A lone lysine stands on a loop at the edge of this binding site, beside a helical surface rich in alanine and valine. The target is ATP synthase subunit delta from Burkholderiaceae, and the binder is a 63-residue minibinder. Every structure and every shift in binding described here comes from computation, not experiment.

Target sequence: MAELSTIARPYAQAAFDVAKAENALPAWNEFLSAASAVAQNDEIRQLASNPSINVDQLNGVLTAAIKPTTDGMRNFLSAVVQADRVDALPAVFEAFVAHKHAFEGSADALIVSAFPLDVAQVQELKTALEQKLGKKLNPTVSVDSSLIGGFCVTVGDEVLDMSVRAKLARMQSALMA

Starting binder: NPSDDELREAFMRYRGLTPEEMEEEEEYIERELARSGGFTREERRLLRRMILRIRFIILGLDQ

Predicted starting complex, target first:
Amino acid sequence: MAELSTIARPYAQAAFDVAKAENALPAWNEFLSAASAVAQNDEIRQLASNPSINVDQLNGVLTAAIKPTTDGMRNFLSAVVQADRVDALPAVFEAFVAHKHAFEGSADALIVSAFPLDVAQVQELKTALEQKLGKKLNPTVSVDSSLIGGFCVTVGDEVLDMSVRAKLARMQSALMA
Amino acid sequence: NPSDDELREAFMRYRGLTPEEMEEEEEYIERELARSGGFTREERRLLRRMILRIRFIILGLDQ
Repeated sequence: MAELSTIARPYAQAAFDVAKAENALPAWNEFLSAASAVAQNDEIRQLASNPSINVDQLNGVLTAAIKPTTDGMRNFLSAVVQADRVDALPAVFEAFVAHKHAFEGSADALIVSAFPLDVAQVQELKTALEQKLGKKLNPTVSVDSSLIGGFCVTVGDEVLDMSVRAKLARMQSALMA
Repeated sequence: NPSDDELREAFMRYRGLTPEEMEEEEEYIERELARSGGFTREERRLLRRMILRIRFIILGLDQ
């Protein structure tokens, strides 16, 4: 009964990880939305349960109906079909959307840099921080030379201080232990 | 039951496809069904009809 959502969880995590790594969350959302809708179609469900239809045949029909646009999507779909988990695709989409919403349910990020950053540097930093933190950020950048070097990022009530000032403070504390 | 031609025309009209773009869609479907193997020519025709209906109704016309 709850087995489809349990089965779906690792597939949704894998799809989300690939989509995030490829910067392709919208495209994967479209793909999994289509896959969910196709999997719920009665004619497709009858084909998937038909013992005369082999894995390659079902995969061909689903690929034709869903029209995956990347090799990653094609490989994902093939893996689902080979595992006989087509019935889990609606739950996979729901779980993927939850991962996507948690990632995109982002926080404002205050980035305090020791030196001024140009637009390209801000974008590179934003991308690196989003990858490290696993969530989307809306950055505001300011300059504080007292950091000596590096930057300090505040997201909500969390602080990631990667400044030279923080490194020196840690070294000083270690010497006093 | 709509005929194959009626489904094709409805899909083209709703999606704003030229005949050339529709042919590309049909060729894609036929290629994927042929790659899987194991279907007769008539089975592929029926499956193409089914797939176009799914894409027309579920993926393309539910706006």

The lysine is the target's K67, which forms a salt bridge with binder E25. The binder meets the site with helices 2 and 3 and the loop between them. All substitutions are in the binder, and each mutant is compared with the parent sequence, meaning the best design so far.

## Mutant 1

What does S36A/I57E/I58L do to binding?

Prediction: The mutant is predicted to bind more tightly. A36, like the serine, grazes target D56, Q57 and G60, while E57 gains a faint contact with target N41. I58 rested against target A37 and N41, whereas L58 brushes A34, A37, V38 and A65. Binder L59 loses its contact with target A34. These contacts do not clearly explain the gain, though all three new residues suit helices. This becomes the parent sequence.

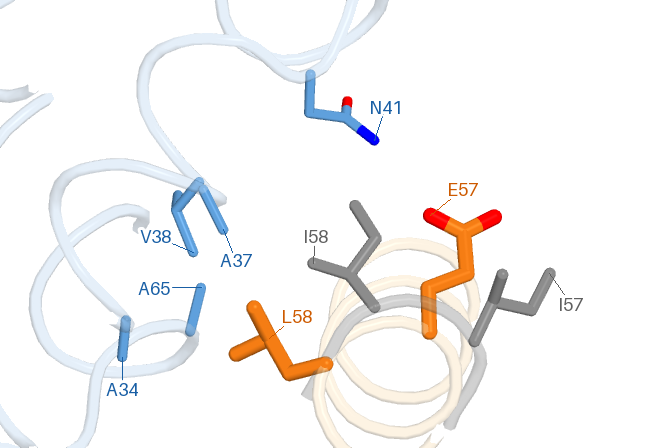
I58L and I57E near target A34, A37, V38, N41 and A65, with old side chains gray, new ones orange and target residues blue. In every panel, a dashed line is a polar contact in that particular model; only those that persist from model to model count as bonds in the text.

## Mutant 2

How does E32D/L58Q compare with its parent?

Prediction: It is predicted to bind much more weakly. E32 lay against target T63 and A64, but the shorter aspartate keeps only A64, and binder Y28 loses its contacts with target T63, A64 and K67. Q58 skims the same nonpolar patch as the leucine, now with a polar amide. Either substitution could be responsible.

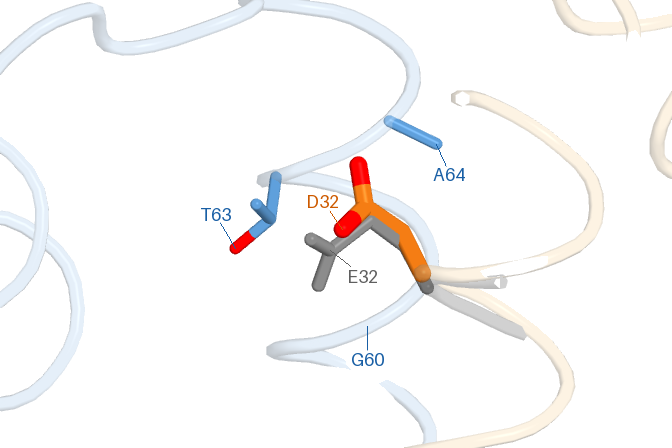
E32D beside target G60, T63 and A64.

## Mutant 3

What follows from E32D/R53K/R55P?

Prediction: Far weaker binding is predicted, and the binder cannot be placed reliably. In the parent, E32 touches target T63 and A64, R53 pairs with target E43, and R55 lies against target K67. Proline lacks the backbone NH needed for helical hydrogen bonding, so damage to helix 3 is plausible, though its effect is not isolated.

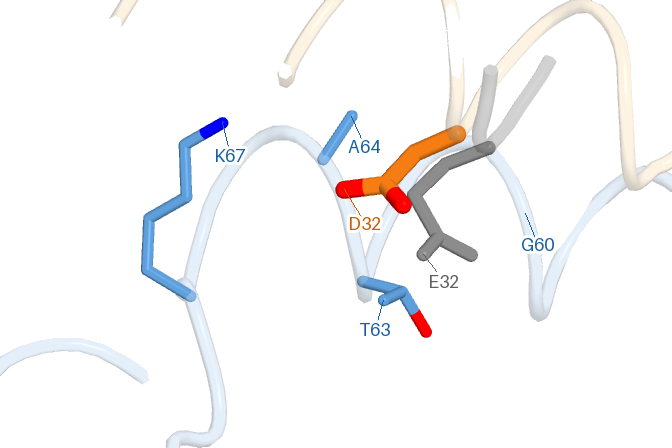
E32D with target G60, T63, A64 and K67.

## Mutant 4

Which way does E32Q/I54P move binding?

Prediction: This pair is predicted to bind much more weakly, with no dependable model of the complex. Q32 keeps roughly the length of the glutamate that met target T63 and A64, but drops its charge. P54 removes an isoleucine that nestled against target N41 and I44 and may kink helix 3, making it the likelier cause.

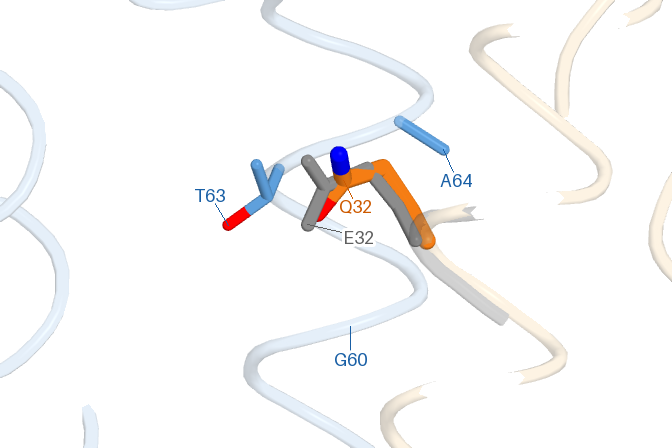
E32Q near target G60, T63 and A64.

## Mutant 5

What happens when E25Y/R55Y introduces two tyrosines?

Prediction: The binder is expected to bind far more weakly. Y25 touches target K67 but cannot form the glutamate's salt bridge. Y55 trades the arginine's contact with K67 for a hydrogen bond to the backbone of target A65, and binder L33 gains contact with target A64. Losing the charge pair may outweigh both these gains and the removal of a positive charge near the lysine.

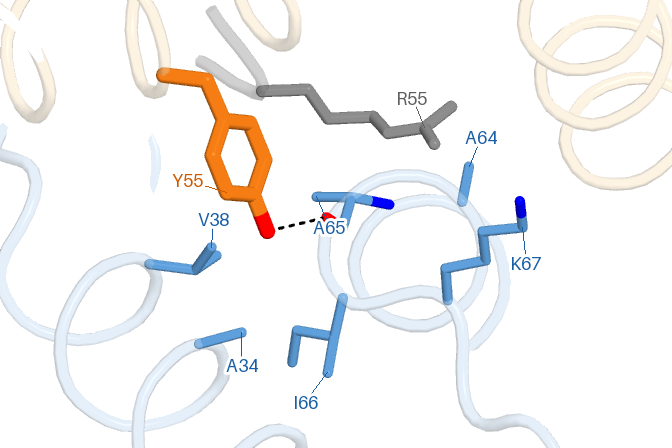
R55Y among target A34, V38, A64, A65, I66 and K67.

## Mutant 6

What is the effect of N1H/F56R/D62N?

Prediction: Predicted binding is essentially unchanged. None of these positions has a lasting target contact before or after, which may explain the tolerance. Binder R55 gains a hydrogen bond to the backbone of target A65 without evident benefit, and the substitutions are not kept.

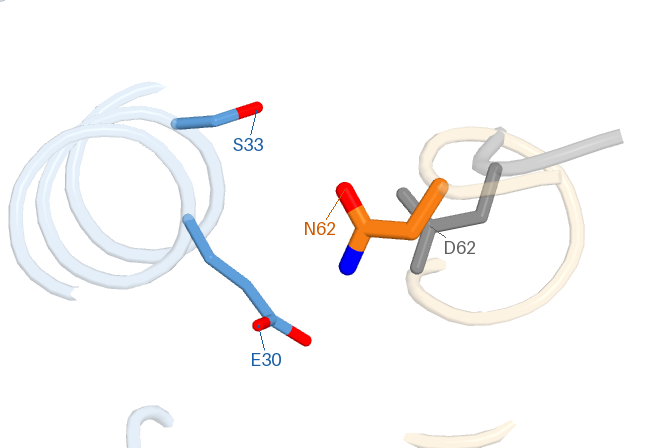
D62N with target E30 and S33.

## Mutant 7

How does L33M/I51N fare?

Prediction: It is predicted to bind much more weakly, and its position on the target becomes uncertain. The parent's L33 covers target V61, and its I51 covers A64 and A65. Methionine remains hydrophobic, but asparagine would set an amide against methyl groups that cannot hydrogen-bond to it, a plausible source of the loss.

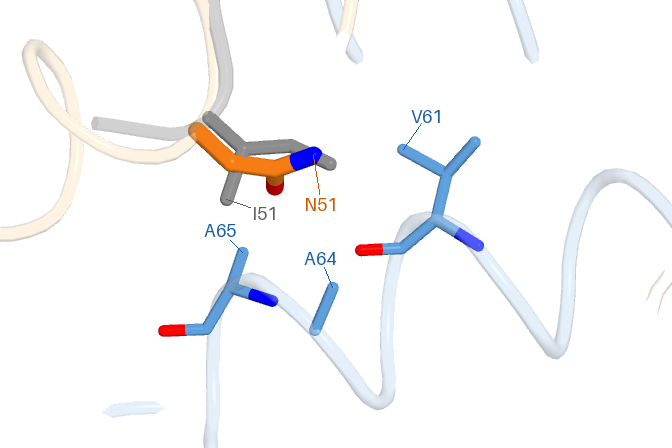
I51N beside target V61, A64 and A65.

## Mutant 8

What should be expected of F39Q/I54L?

Prediction: Binding is computed to be much weaker. F39 lay against target Q57 and V61, whereas Q39 makes no lasting contact. L54 still meets target N41 and I44, as the isoleucine did. The contacts therefore point to the missing aromatic ring, although the altered shape at 54 may contribute.

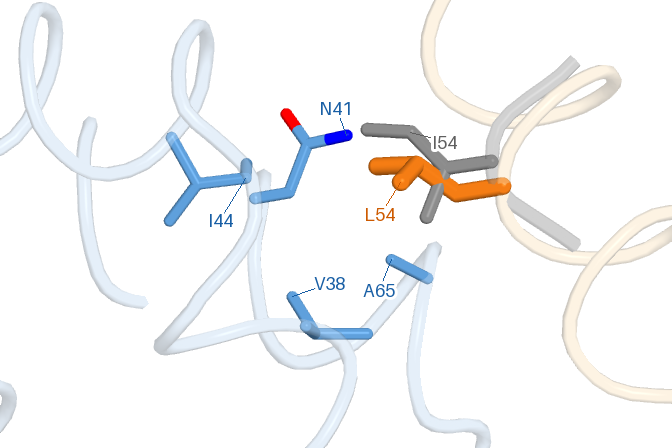
I54L with target V38, N41, I44 and A65.

## Mutant 9

How does the interface respond to Y28F/F39R/I51R?

Prediction: The mutant is predicted to bind far more weakly, and no trustworthy arrangement emerges. F28 lacks the hydroxyl with which tyrosine can bond to the backbone of target T63. The arginines bring long, charged side chains where hydrophobic ones covered target V61, A64 and A65, probably a poor match for that surface.

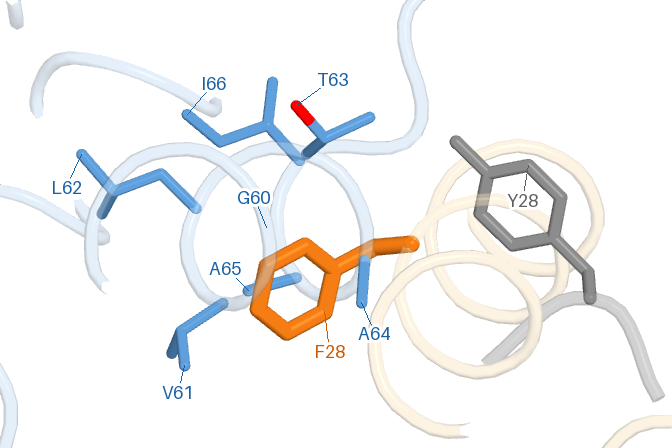
Y28F, with the mutant laid onto the parent's pose, near target G60, V61, L62, T63, A64, A65 and I66.

## Mutant 10

What comes of Y28H/E32G/I51F?

Prediction: Much weaker binding is expected, and the complex is too uncertain for new contacts to be read. Histidine may not reach the target T63 backbone as Y28 did. Glycine removes the side chain that met target T63 and A64 and tends to loosen helices, while F51 may crowd target A64 and A65.

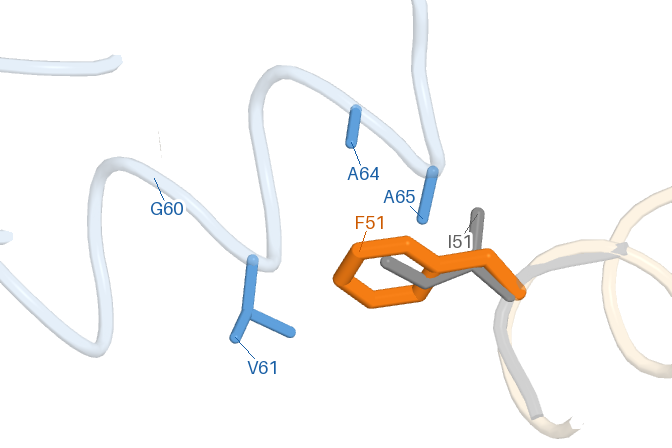
I51F near target G60, V61, A64 and A65.

## Mutant 11

Where does Y28K/R55Q/L61E stand against the parent?

Prediction: It is predicted to bind more weakly. K28 loses the tyrosine's contacts with target T63, A64 and K67, and E61 loses a glancing contact with target A37. Q55 stays against target K67 and hydrogen-bonds to the backbones of A64 and A65. Those bonds apparently cannot offset the losses, and binder R15 now brings a like charge near the lysine.

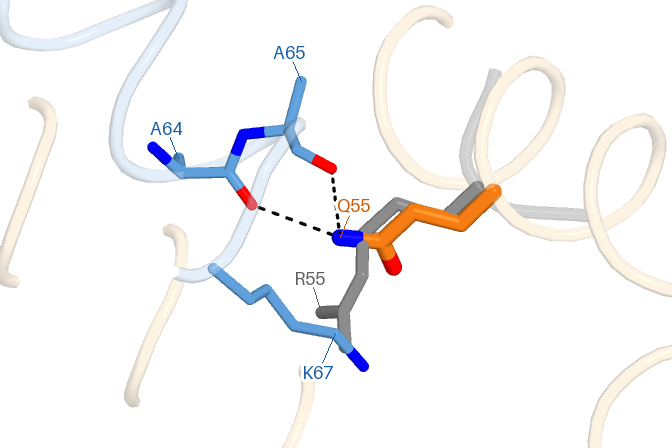
R55Q beside target A64, A65 and K67.

## Mutant 12

What does M12I/I51V change?

Prediction: The mutant is predicted to bind more tightly. V51 keeps the isoleucine's contacts with target A64 and A65, and binder R55 gains a hydrogen bond to the A65 backbone. The smaller valine may let helix 3 settle closer, although that bond also appears in mutant 6 without benefit. Position 12, in helix 1, has no lasting target contact either way but could affect the fold. Both substitutions enter the parent sequence.

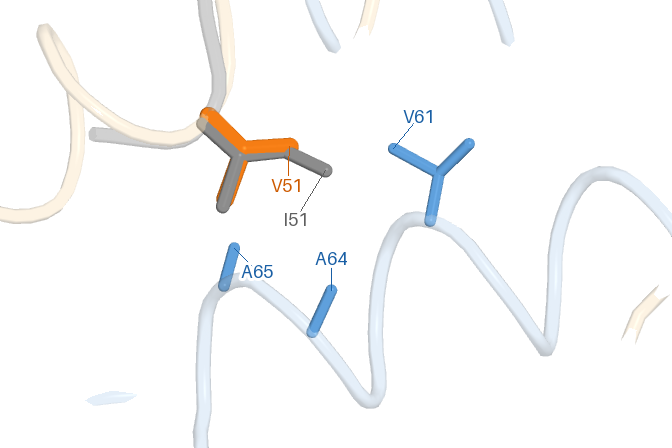
I51V with target V61, A64 and A65.

## Mutant 13

How does L33A/F39Y/R55K affect binding?

Prediction: This combination is predicted to bind much more weakly and has no well-defined placement. Both L33 and F39 touched target V61. Alanine could leave a gap there, while tyrosine adds a hydroxyl that may be hard to accommodate. K55 keeps the charge, but not the shape, of the arginine that met target A65 and K67.

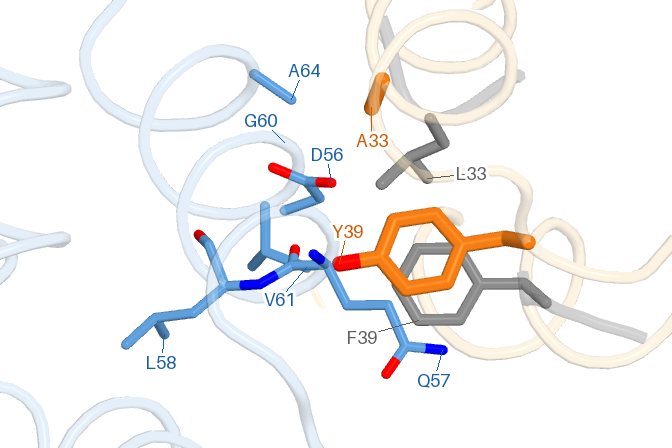
F39Y and L33A, with the mutant laid onto the parent's pose, near target D56, Q57, L58, G60, V61 and A64.

## Mutant 14

What results from N1S/D5E/L59F?

Prediction: Modelled binding is far weaker. None of the three positions holds a lasting target contact in either design, yet binder L58 loses its contact with target V38. A bulky phenylalanine next door might disturb the end of helix 3, but the evidence is indirect.

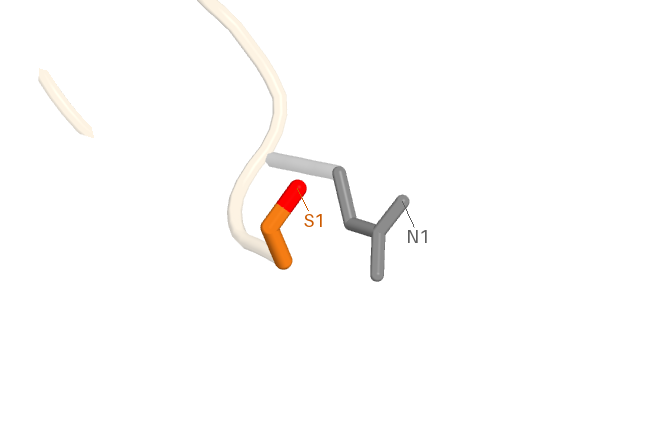
N1S, with the parent laid onto the new pose and no target residue close enough to draw.

## Mutant 15

What about N1S/L59F, with D5 left in place?

Prediction: This too is predicted to bind much more weakly, so the loss does not require D5E. Neither position engages the target before or after, leaving the result unexplained by contacts. Because position 1 accepts histidine in mutant 6, L59F is the stronger suspect, though it is not tested alone.

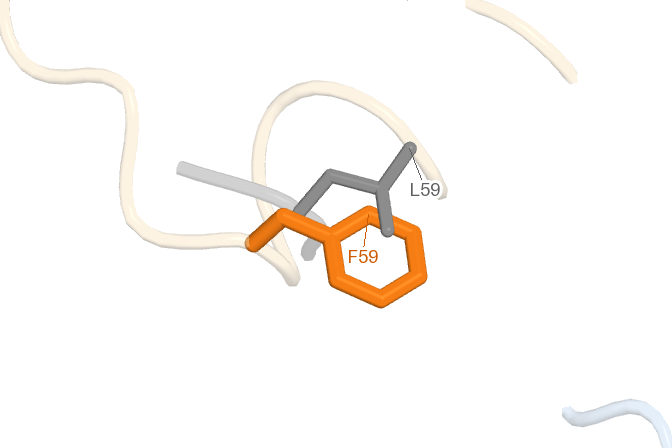
L59F, with no target residue close enough to draw.

## Mutant 16

How does Y28H/L47M/R55Y perform?

Prediction: The mutant is expected to bind far more weakly, and its bound position is unresolved. In the parent, Y28 and R55 hydrogen-bond to the target backbone at T63 and A65 and both lie against K67, while binder L47 touches target V61. Changing all three may disturb the polar and nonpolar contacts together.

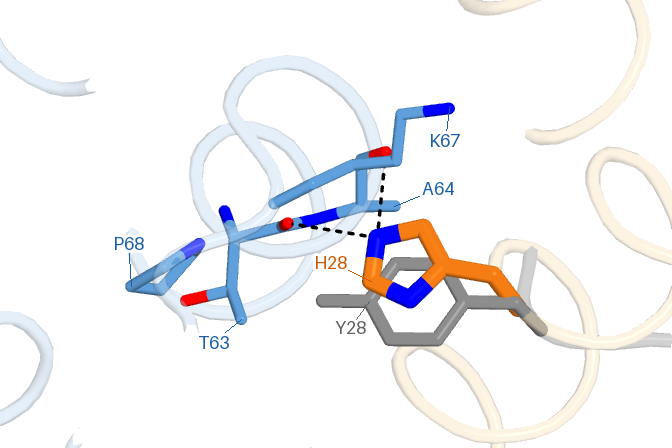
Y28H near target T63, A64, K67 and P68.

## Mutant 17

What does E25A/R55K/L58Y do?

Prediction: It is predicted to bind more weakly. A25 gives up the salt bridge to target K67. K55 retains the hydrogen bond to the target A65 backbone but no longer rests against A65 or K67. Y58 only grazes target A37 and N41, whereas leucine sat against A34 and V38. Both the lost grip on the lysine and a poorer fit at 58 may contribute.

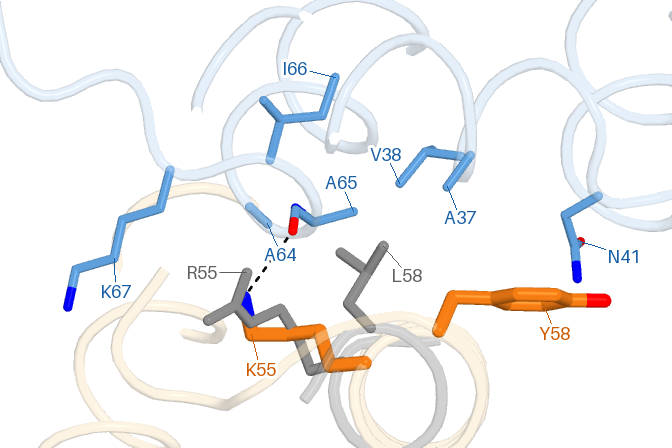
R55K and L58Y among target A37, V38, N41, A64, A65, I66 and K67.

## The resulting design

The best design is mutant 12, which carries M12I/S36A/I51V/I57E/I58L and is predicted to bind much more tightly than the starting binder, with a confidently modelled interface.

Final sequence: NPSDDELREAFIRYRGLTPEEMEEEEEYIERELARAGGFTREERRLLRRMVLRIRFELLGLDQ

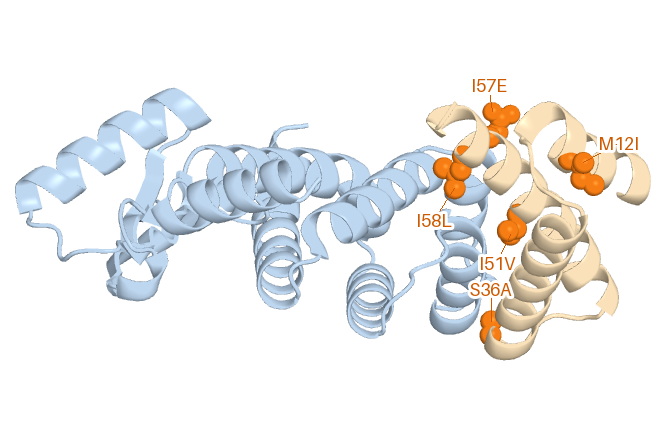
The whole final complex, with the target pale blue, the binder pale orange and side chains that differ from the start as orange spheres.

The predictions favor a closely fitted hydrophobic center. Binder L33, F39 and L47 gather around target V61, a compact branched residue at 51 covers target A64 and A65, I54 meets target N41 and I44, and L58 meets target A34 and V38.

Around that center they favor specific polar partners: an acid at binder position 25 for target K67, tyrosine at 28 and arginine at 55 to flank that lysine and bond to the nearby backbone, and glutamate at 32 to reach target T63 and A64. Binder R53 pairs with target E43, and the backbone of binder G38 bonds to target Q57.

Because the substitutions come in groups, these individual preferences are inferences. With that caution, the predictions argue against proline in helix 3, polar or bulky residues at 51 and 58, more polar replacements for F39, phenylalanine at 59, and giving up the contacts around target K67.